# What does a minibinder need to hold a DUF961 domain-containing protein?

The target is a DUF961 domain-containing protein from Bacillota, possibly one domain of it.

Target: MELKFVVPNMEKTFGNLEYAGENEVVQRRINGRMTAVSRSYNLYSDVQRADDIIVVLPAEAGEKHFQPEQKVKLINPRITAEGYKIGTRGFTNYILLADDMLPAENK

Starting binder: EEEYFLRLNYKNGLSLELIFVVEDIEIEIDGEIVEAAKVTVYVIIYDENDNELKRVVKEVTVVPKPGEPVYVEVDGVEYDGVVVEDLFEIEDN

The predicted pose of the binder on its target:
């Protein structure tokens, strides 16, 4: 058995998320054509210190074009818990995954 | 025995480290031997200089269901704005 994902409390772990731009489009050759498999985006969190948090969406979510610093929310967010150790100190490049990313509701 | 980790660095200067140890075990249920997992979660909070401020260890035994994920909840751990209320999805590969 293995750990697949960490499903975080988004409010407590990431707080409010803001769109920071496009990051990467992953493509694969499928039936002789280059087809997008996933698209990643950079986000800012008001809780986490990381400069850019990367969220990866499936291609089915479509292309996302938000304004800089626009507030967003994630659908079914989860974190990969993969890492490695150097000596006694562990290192993680965590990846935030979601099914979709939408404008956060106005209140 | 598998070991996984996650580290999060908060704007308040604290860091959270989650360490997962998954050990495959066998248990007996109603006279049958079934495969299960013992999951140990270490929840560790550090200051800016990597001094340990808090450590909580939680242990759970889970029995996998074919084709279905199993969730382990870790909650009730907090320190100065760092709050752990997480579900861990475990799957038989």

Every structure and outcome here is computed by a structure prediction model; none has been tested in the laboratory.

## 1. Positions 4, 8 and 17

What happens when the starting design takes three mutations, Y to L at position 4, L to V at position 8 and E to M at position 17?

The variant is expected to reduce affinity by a large margin, so the starting design remains the best design so far. On the binder's first strand, Y4 packs on the target's E2 and L3, and L8 on its Q48 and Y94. E17, on strand 2, has no steady contact. The model cannot place the variant with confidence, so its new contacts cannot be read. A likely cost is the loss of Y4's aromatic ring, though the three mutations are not separated.

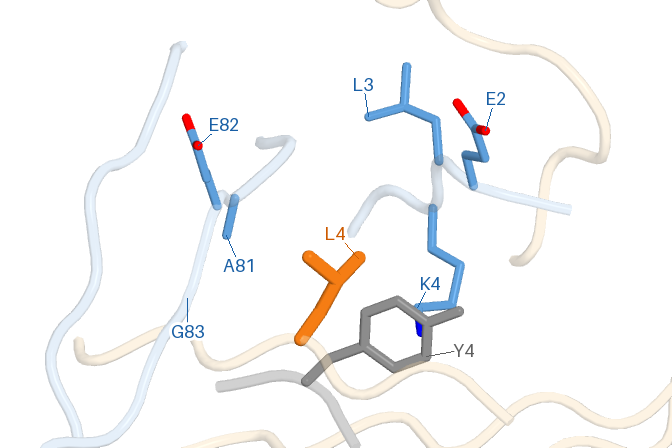
Y to L at position 4 (old side chain gray, new one orange), with target residues E2, L3 and K4 in blue. Throughout, dashed lines are the polar contacts of just the one model drawn; the discussion ignores those that don't recur across predictions.

## 2. Positions 3 and 20

Could E to Y at position 3 be paired with F to M at position 20?

The calculation strongly disfavors this variant, and it is not carried forward. F20, on strand 2, packs on the target's L3 and V6, while E3 on strand 1 has no steady contact. No reliable placement emerges for the pair. M is nonpolar like F but has no ring, which may leave L3 and V6 less well covered.

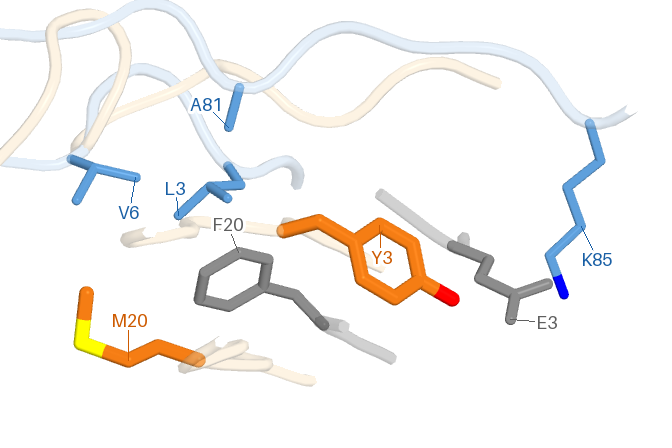
F to M at position 20 and E to Y at position 3, laid onto the earlier design's pose, near target L3 and V6.

## 3. Positions 6 and 7

What if two neighbors on strand 1 change, L to N at position 6 and R to A at position 7?

Affinity is expected to fall sharply, and the best design so far stays as it was. L6 packs on the target's V6, I79 and Y94. R7 sits near the target's R89, a like charge that should repel it. The mutation at 7 removes that clash, yet the variant has no trustworthy pose. Polar N is probably a poor match for the nonpolar surface that L6 covers.

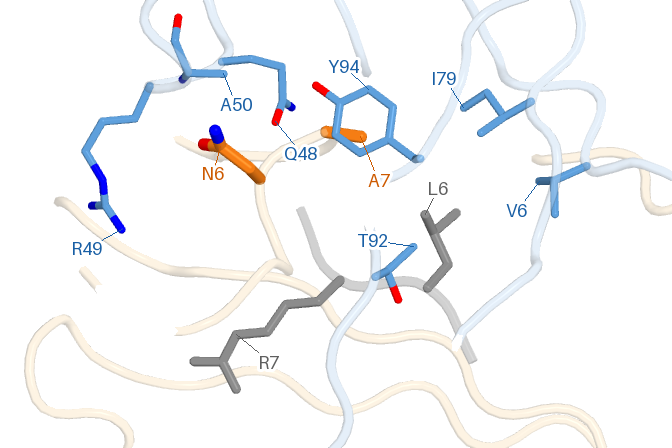
L to N at position 6 and R to A at position 7, laid onto the earlier design's pose, near target V6, I79, R89 and Y94.

## 4. Positions 5 and 86

Do F to L at position 5 and D to E at position 86 work, given that each keeps the general character of the side chain?

They do not: the variant is heavily disfavored by the calculation and is dropped. F5, on strand 1, packs on the target's Y84. D86, on strand 8, packs on the target's V6, and its side chain hydrogen bonds to the backbone of N9. The model is unsure where the variant sits. E is longer than D, and may not fit the same bond, but the loss of F5's ring could matter as well.

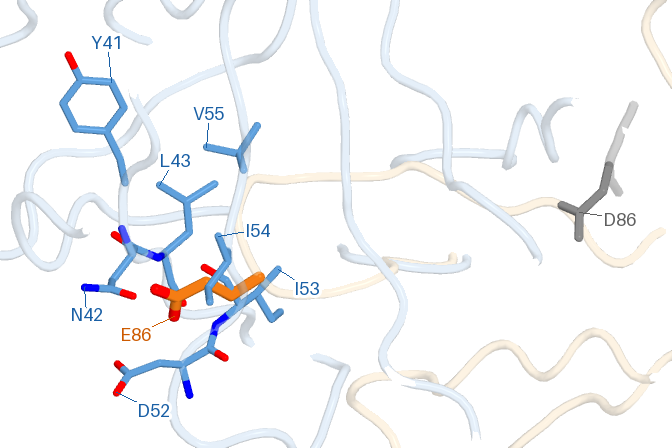
D to E at position 86, laid onto the earlier design's pose, with target residues including Y41, D52 and I54.

## 5. Positions 85 and 87

How does the edge formed by positions 85 and 87 respond to E to Q at 85 and L to F at 87?

Badly, by prediction: a large loss of affinity is expected, and neither mutation is kept. E85, in a loop, bonds to the target's N9 through both backbone and side chain. L87, on strand 8, pairs with the target's V7 through its backbone. With the variant's pose uncertain, the contacts do not show which mutation does the harm, or why.

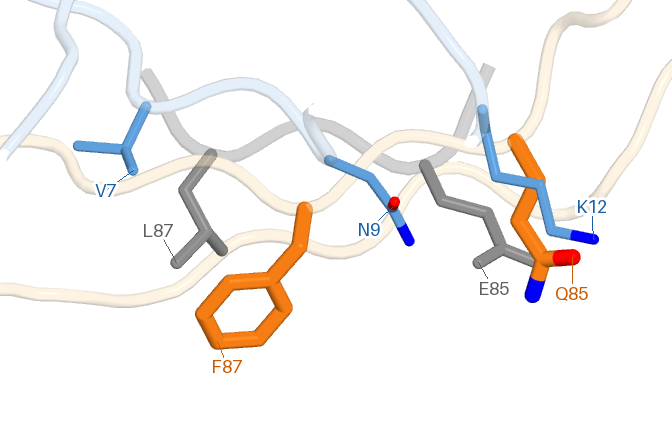
E to Q at position 85 and L to F at position 87, near target V7, N9 and K12.

## 6. Positions 11 and 85

What follows from K to I at position 11 together with E to K at position 85?

The variant is expected to reduce affinity, though less drastically than those before it, and the best design so far is unchanged. This time the pose can be read. In its loop, I11 keeps K11's backbone bond to the target's V47 and its packing on V47 and Q48; it gives up D46 and gains R49. K85 loses both bonds to the target's N9 and makes only faint contact there. That loss is the likelier cause, since position 11 stays well engaged. The binder's D92 also leaves the target's M1.

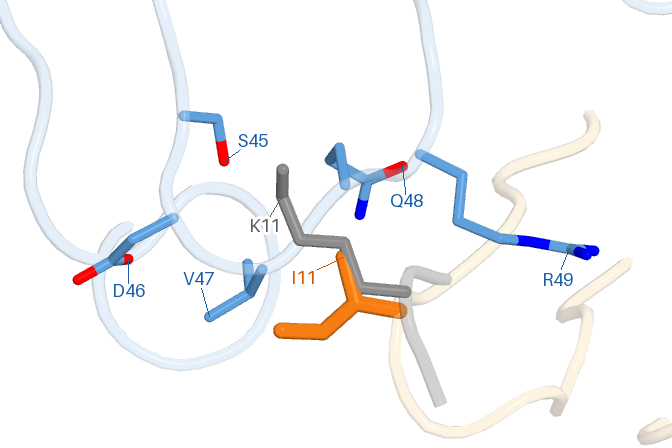
K to I at position 11, near target D46, V47, Q48 and R49.

## 7. Positions 11, 24 and 91

Can the binder accept K to Y at position 11, D to A at position 24 and E to D at position 91?

The calculation says no, by a wide margin, and the variant is set aside. D24, on strand 2, uses its side chain to hydrogen bond to the backbone of the target's M1, a bond that A cannot make. E91, on strand 8, pairs with the target's E2 and forms a salt bridge with K4, which the shorter D may not reach. The new pose is too uncertain to divide the blame, or to judge Y11.

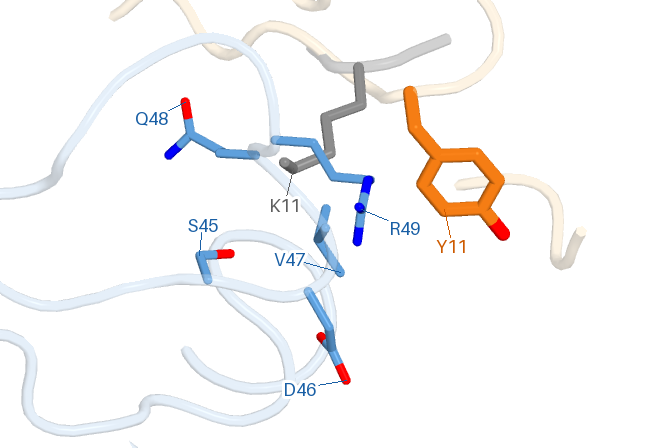
K to Y at position 11, near target D46, V47, Q48 and R49.

## 8. Positions 5 and 87

Is F to Y at position 5 tolerated when L to V at position 87 comes with it?

A severe drop in affinity is expected, so the best design so far keeps F5 and L87. Y retains the ring that packs on the target's Y84 and adds only a hydroxyl, while V is a little smaller than L. Both are mild changes, and with no dependable pose, the contacts do not explain so large a loss.

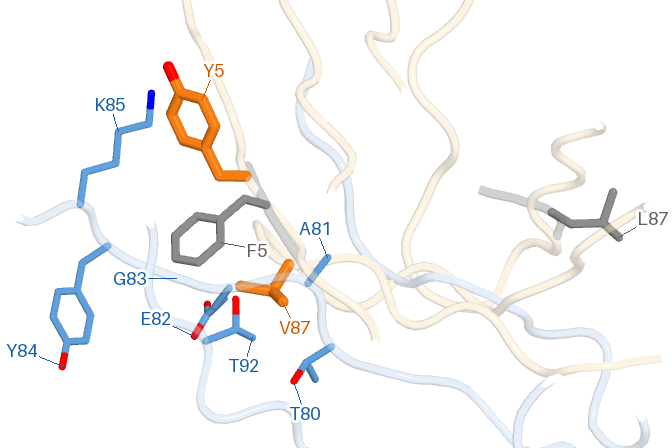
F to Y at position 5 and L to V at position 87, laid onto the earlier design's pose, near target E82, G83 and Y84.

## 9. Positions 85 and 91

What do E to Q at position 85 and E to Y at position 91 do as a pair?

Together they are disfavored by the calculation, plainly but not extremely, and they are not adopted. Q85 merely grazes the target's N9, where E85 made two kinds of hydrogen bond. Y91 makes only light contact with the target's E2, K4 and F5. Y has no negative charge to pair with K4, so the lost salt bridge probably contributes. The binder's L6 also lets go of the target's V6.

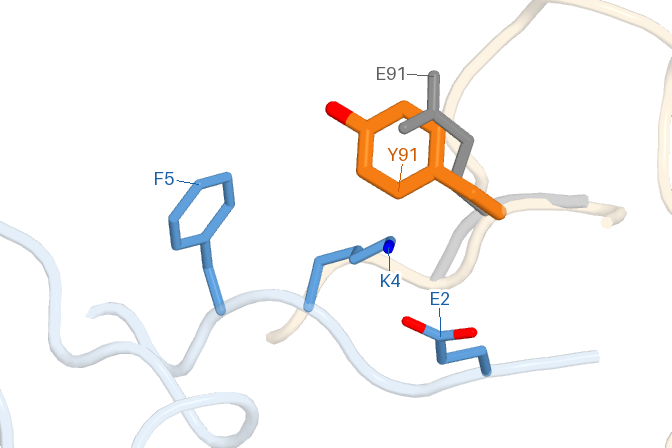
E to Y at position 91, near target E2, K4 and F5.

## 10. Positions 86 and 87

Would D to N at position 86 and L to V at position 87 leave strand 8 working?

Apparently not: the expected loss of affinity is large, and D86 and L87 stay. N is close to D in size but lacks its charge, which may weaken the bond to the backbone of the target's N9. The model offers no confident placement, so this remains a guess, and V87 may share the fault.

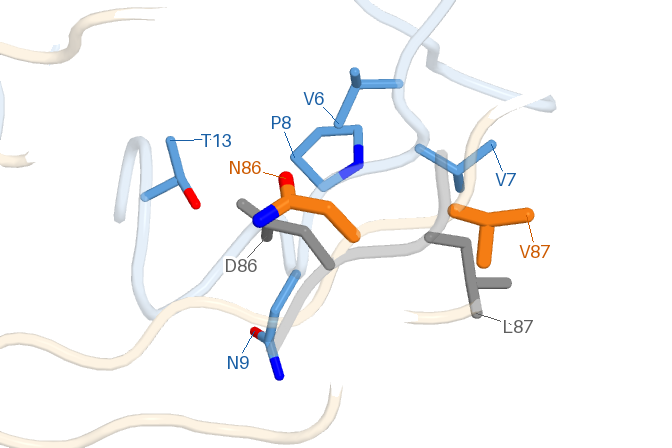
D to N at position 86 and L to V at position 87, near target V6, V7 and N9.

## 11. Positions 7, 22 and 87

How does the best design so far take R to F at position 7, V to R at position 22 and L to N at position 87?

It takes them very poorly in the calculation, and all three are discarded. F7 removes the like charge near the target's R89. V22, however, packs on the target's M1 from strand 2, and R puts a charge against that nonpolar residue, a plausible source of trouble. No firm pose is available to confirm it, and N87 is not tested alone.

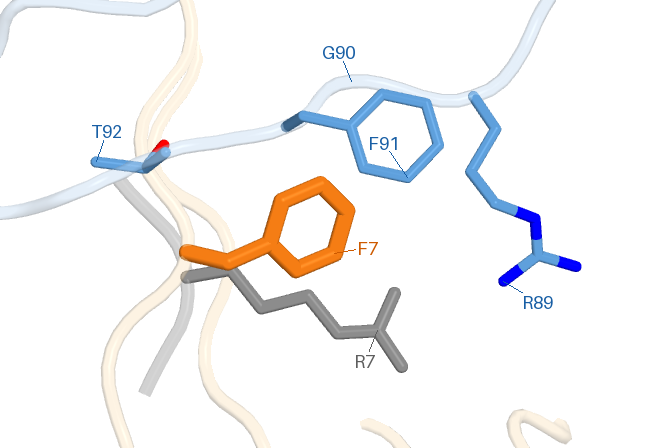
R to F at position 7, laid onto the earlier design's pose, near target R89, G90, F91 and T92.

## 12. Positions 2 and 7

What if position 7 becomes aromatic and polar at once, R to Y, while E goes to D at position 2?

This variant is expected to enhance affinity and becomes the best design so far. Y7 packs on the target's I86 and N93, its side chain hydrogen bonds to the backbone of I86, and its own backbone bonds to N93. Nearby, the binder's F5 gains backbone bonds to the target's E82 and N93, and packs on K85. D2 keeps its charge and touches the target only lightly. Replacing a repelled R with a neutral side chain that can both pack and bond probably helps, though the two mutations are not separated.

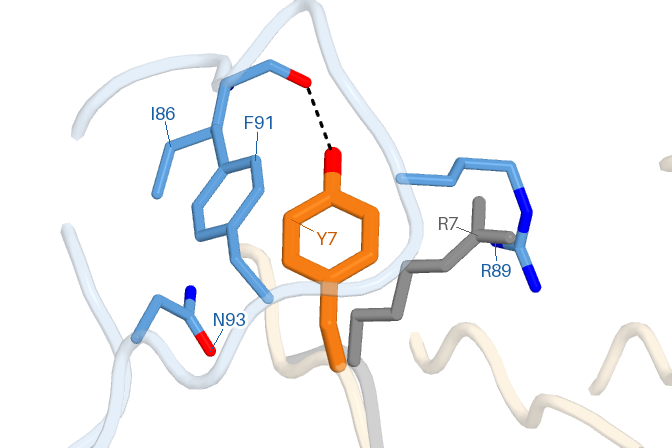
R to Y at position 7, near target I86, R89, F91 and N93.

## 13. Positions 7, 64 and 89

Starting from that design, what do Y to N at position 7, P to Y at position 64 and E to M at position 89 bring?

The calculation favors this variant too, and it takes over as the best design so far. N7 gives up the contacts with the target's I86 but keeps its backbone bond to N93; F5 loses its own bond to N93. Y64, in a loop, still packs on the target's M1, as P64 did. M89, on strand 8, keeps the backbone pairing with the target's K4 and F5 and now packs on both. That nonpolar packing may offset what position 7 loses, but no variant isolates it.

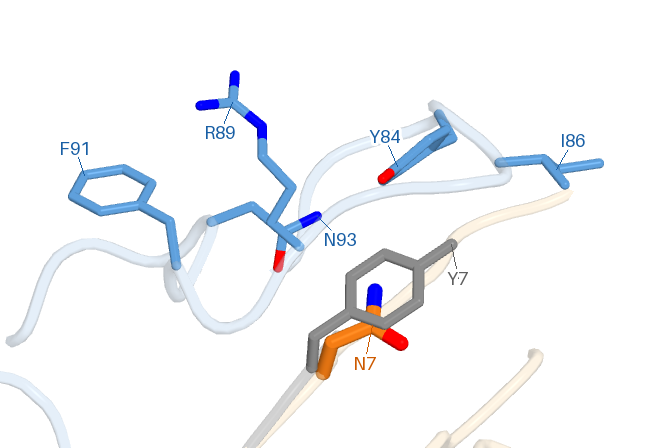
Y to N at position 7, near target Y84, I86, R89, F91 and N93.

## 14. Positions 6 and 10

Can strand 1 absorb L to I at position 6 and Y to S at position 10?

A large fall in affinity is expected, and the new best design so far stands. Y10 packs on the target's V47, and small, polar S offers much less surface for that. I6 is a subtle change from L, among the target's V6, I79 and Y94. The pose is not reliable, so the share of each mutation is unknown.

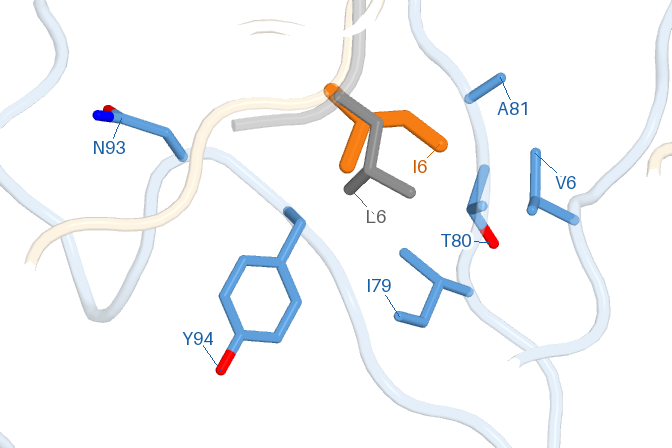
L to I at position 6, near target V6, I79 and Y94.

## 15. Positions 87 and 88

What becomes of strand 8 with L to Q at position 87 and F to Y at position 88?

The variant is disfavored by the calculation, to a moderate degree, and is not kept. Q87 holds the same backbone bond to the target's V7 as L87. Y88 still packs on the target's V6 but no longer on L3. The hydroxyl that Y adds may sit poorly beside such nonpolar residues.

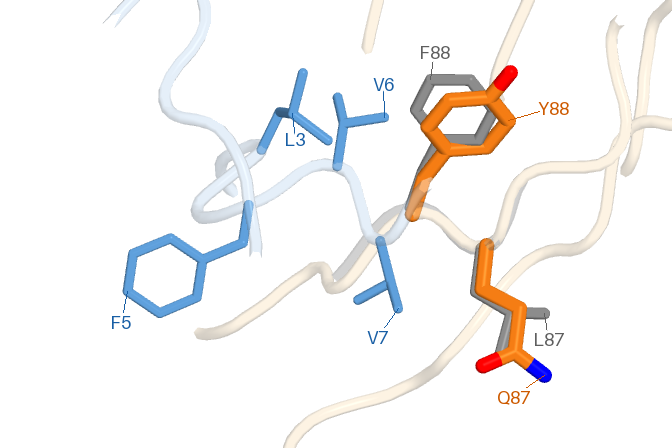
F to Y at position 88 and L to Q at position 87, near target L3, V6 and V7.

## 16. Positions 5, 7 and 89

Does adding contacts help, as with F to Y at position 5, N to R at position 7 and M to E at position 89?

Not here: affinity is expected to drop steeply, and the variant is rejected. Y5 keeps its backbone bond to the target's E82 and packs on G83 and I86 as well as Y84. Against that, R7 loses the backbone bond to N93 and only skims G90, T92 and Y94, while E89 no longer packs on K4. R7 also restores a positive charge in the region of the target's R89, which may count against it. The contacts alone do not account for the size of the drop.

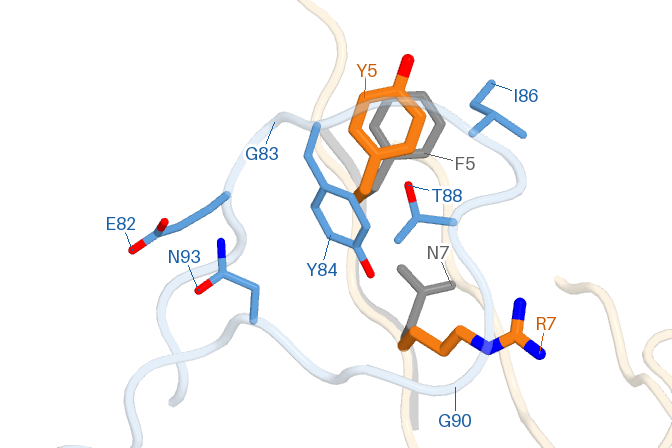
F to Y at position 5 and N to R at position 7, near target G83, Y84, I86, G90 and N93.

## 17. Positions 9, 85 and 89

Could new charge pairing come from N to D at position 9, alongside E to V at position 85 and M to T at position 89?

The pairing appears, yet the calculation strongly disfavors the variant, and the best design so far stays in place. D9 forms salt bridges with the target's R49 and R89, but loses N9's bonds to Q48 and to the backbone of G90. V85 packs on the target's V6 and V7 but drops both bonds to the target's N9, as a nonpolar side chain might. T89 no longer packs on K4. The lost hydrogen bonds probably outweigh the gained charges, though the mutations are not separated.

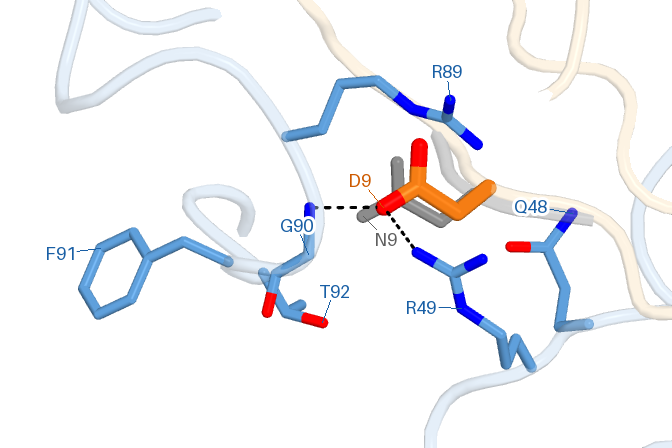
N to D at position 9, near target Q48, R49, R89 and G90.

## The best design overall

Which design leads in the end? It is the variant with N7, Y64 and M89, which also carries D2 from the step before. It is expected to bind far more strongly than the starting design.

Best design: EDEYFLNLNYKNGLSLELIFVVEDIEIEIDGEIVEAAKVTVYVIIYDENDNELKRVVKEVTVVYKPGEPVYVEVDGVEYDGVVVEDLFMIEDN

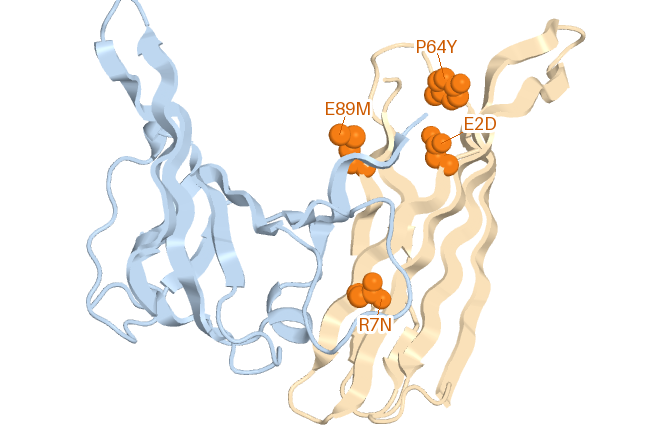
The whole final complex, target pale blue and binder pale orange, with side chains that differ from the start as orange spheres.

## What does this target want from a binder?

The predictions favor two binder strands, 1 and 8, laid along the target's first strand and its nearby loops. On strand 1, they favor nonpolar or aromatic side chains at positions 4, 5, 6, 8 and 10. Every variant that changes one of these is disfavored, even with mild swaps such as L to I at 6, but always with other mutations present.

Position 7 lies near the target's R89. Y and N appear in the favored variants and R in disfavored ones, so a neutral side chain that can hydrogen bond looks the safer choice. Being neutral is not clearly enough, since A and F come in disfavored variants. At position 9, N is better kept than traded for D's charge.

On the other edge, E85 and D86 hold the target's N9 through hydrogen bonds, and no replacement tried at either is favored. F88 suits the nonpolar L3 and V6, M89 packs on K4 and F5, and E91 sits well beside K4. L87 is best left alone, although its contacts do not say why. D24 and V22 help to hold M1.

What should be avoided? The predictions speak against polar or charged side chains on the nonpolar patches, positive charge near R89, and giving up hydrogen bonds to N9 for packing or for new charges. As most mutations were tried in groups, these are leanings rather than rules.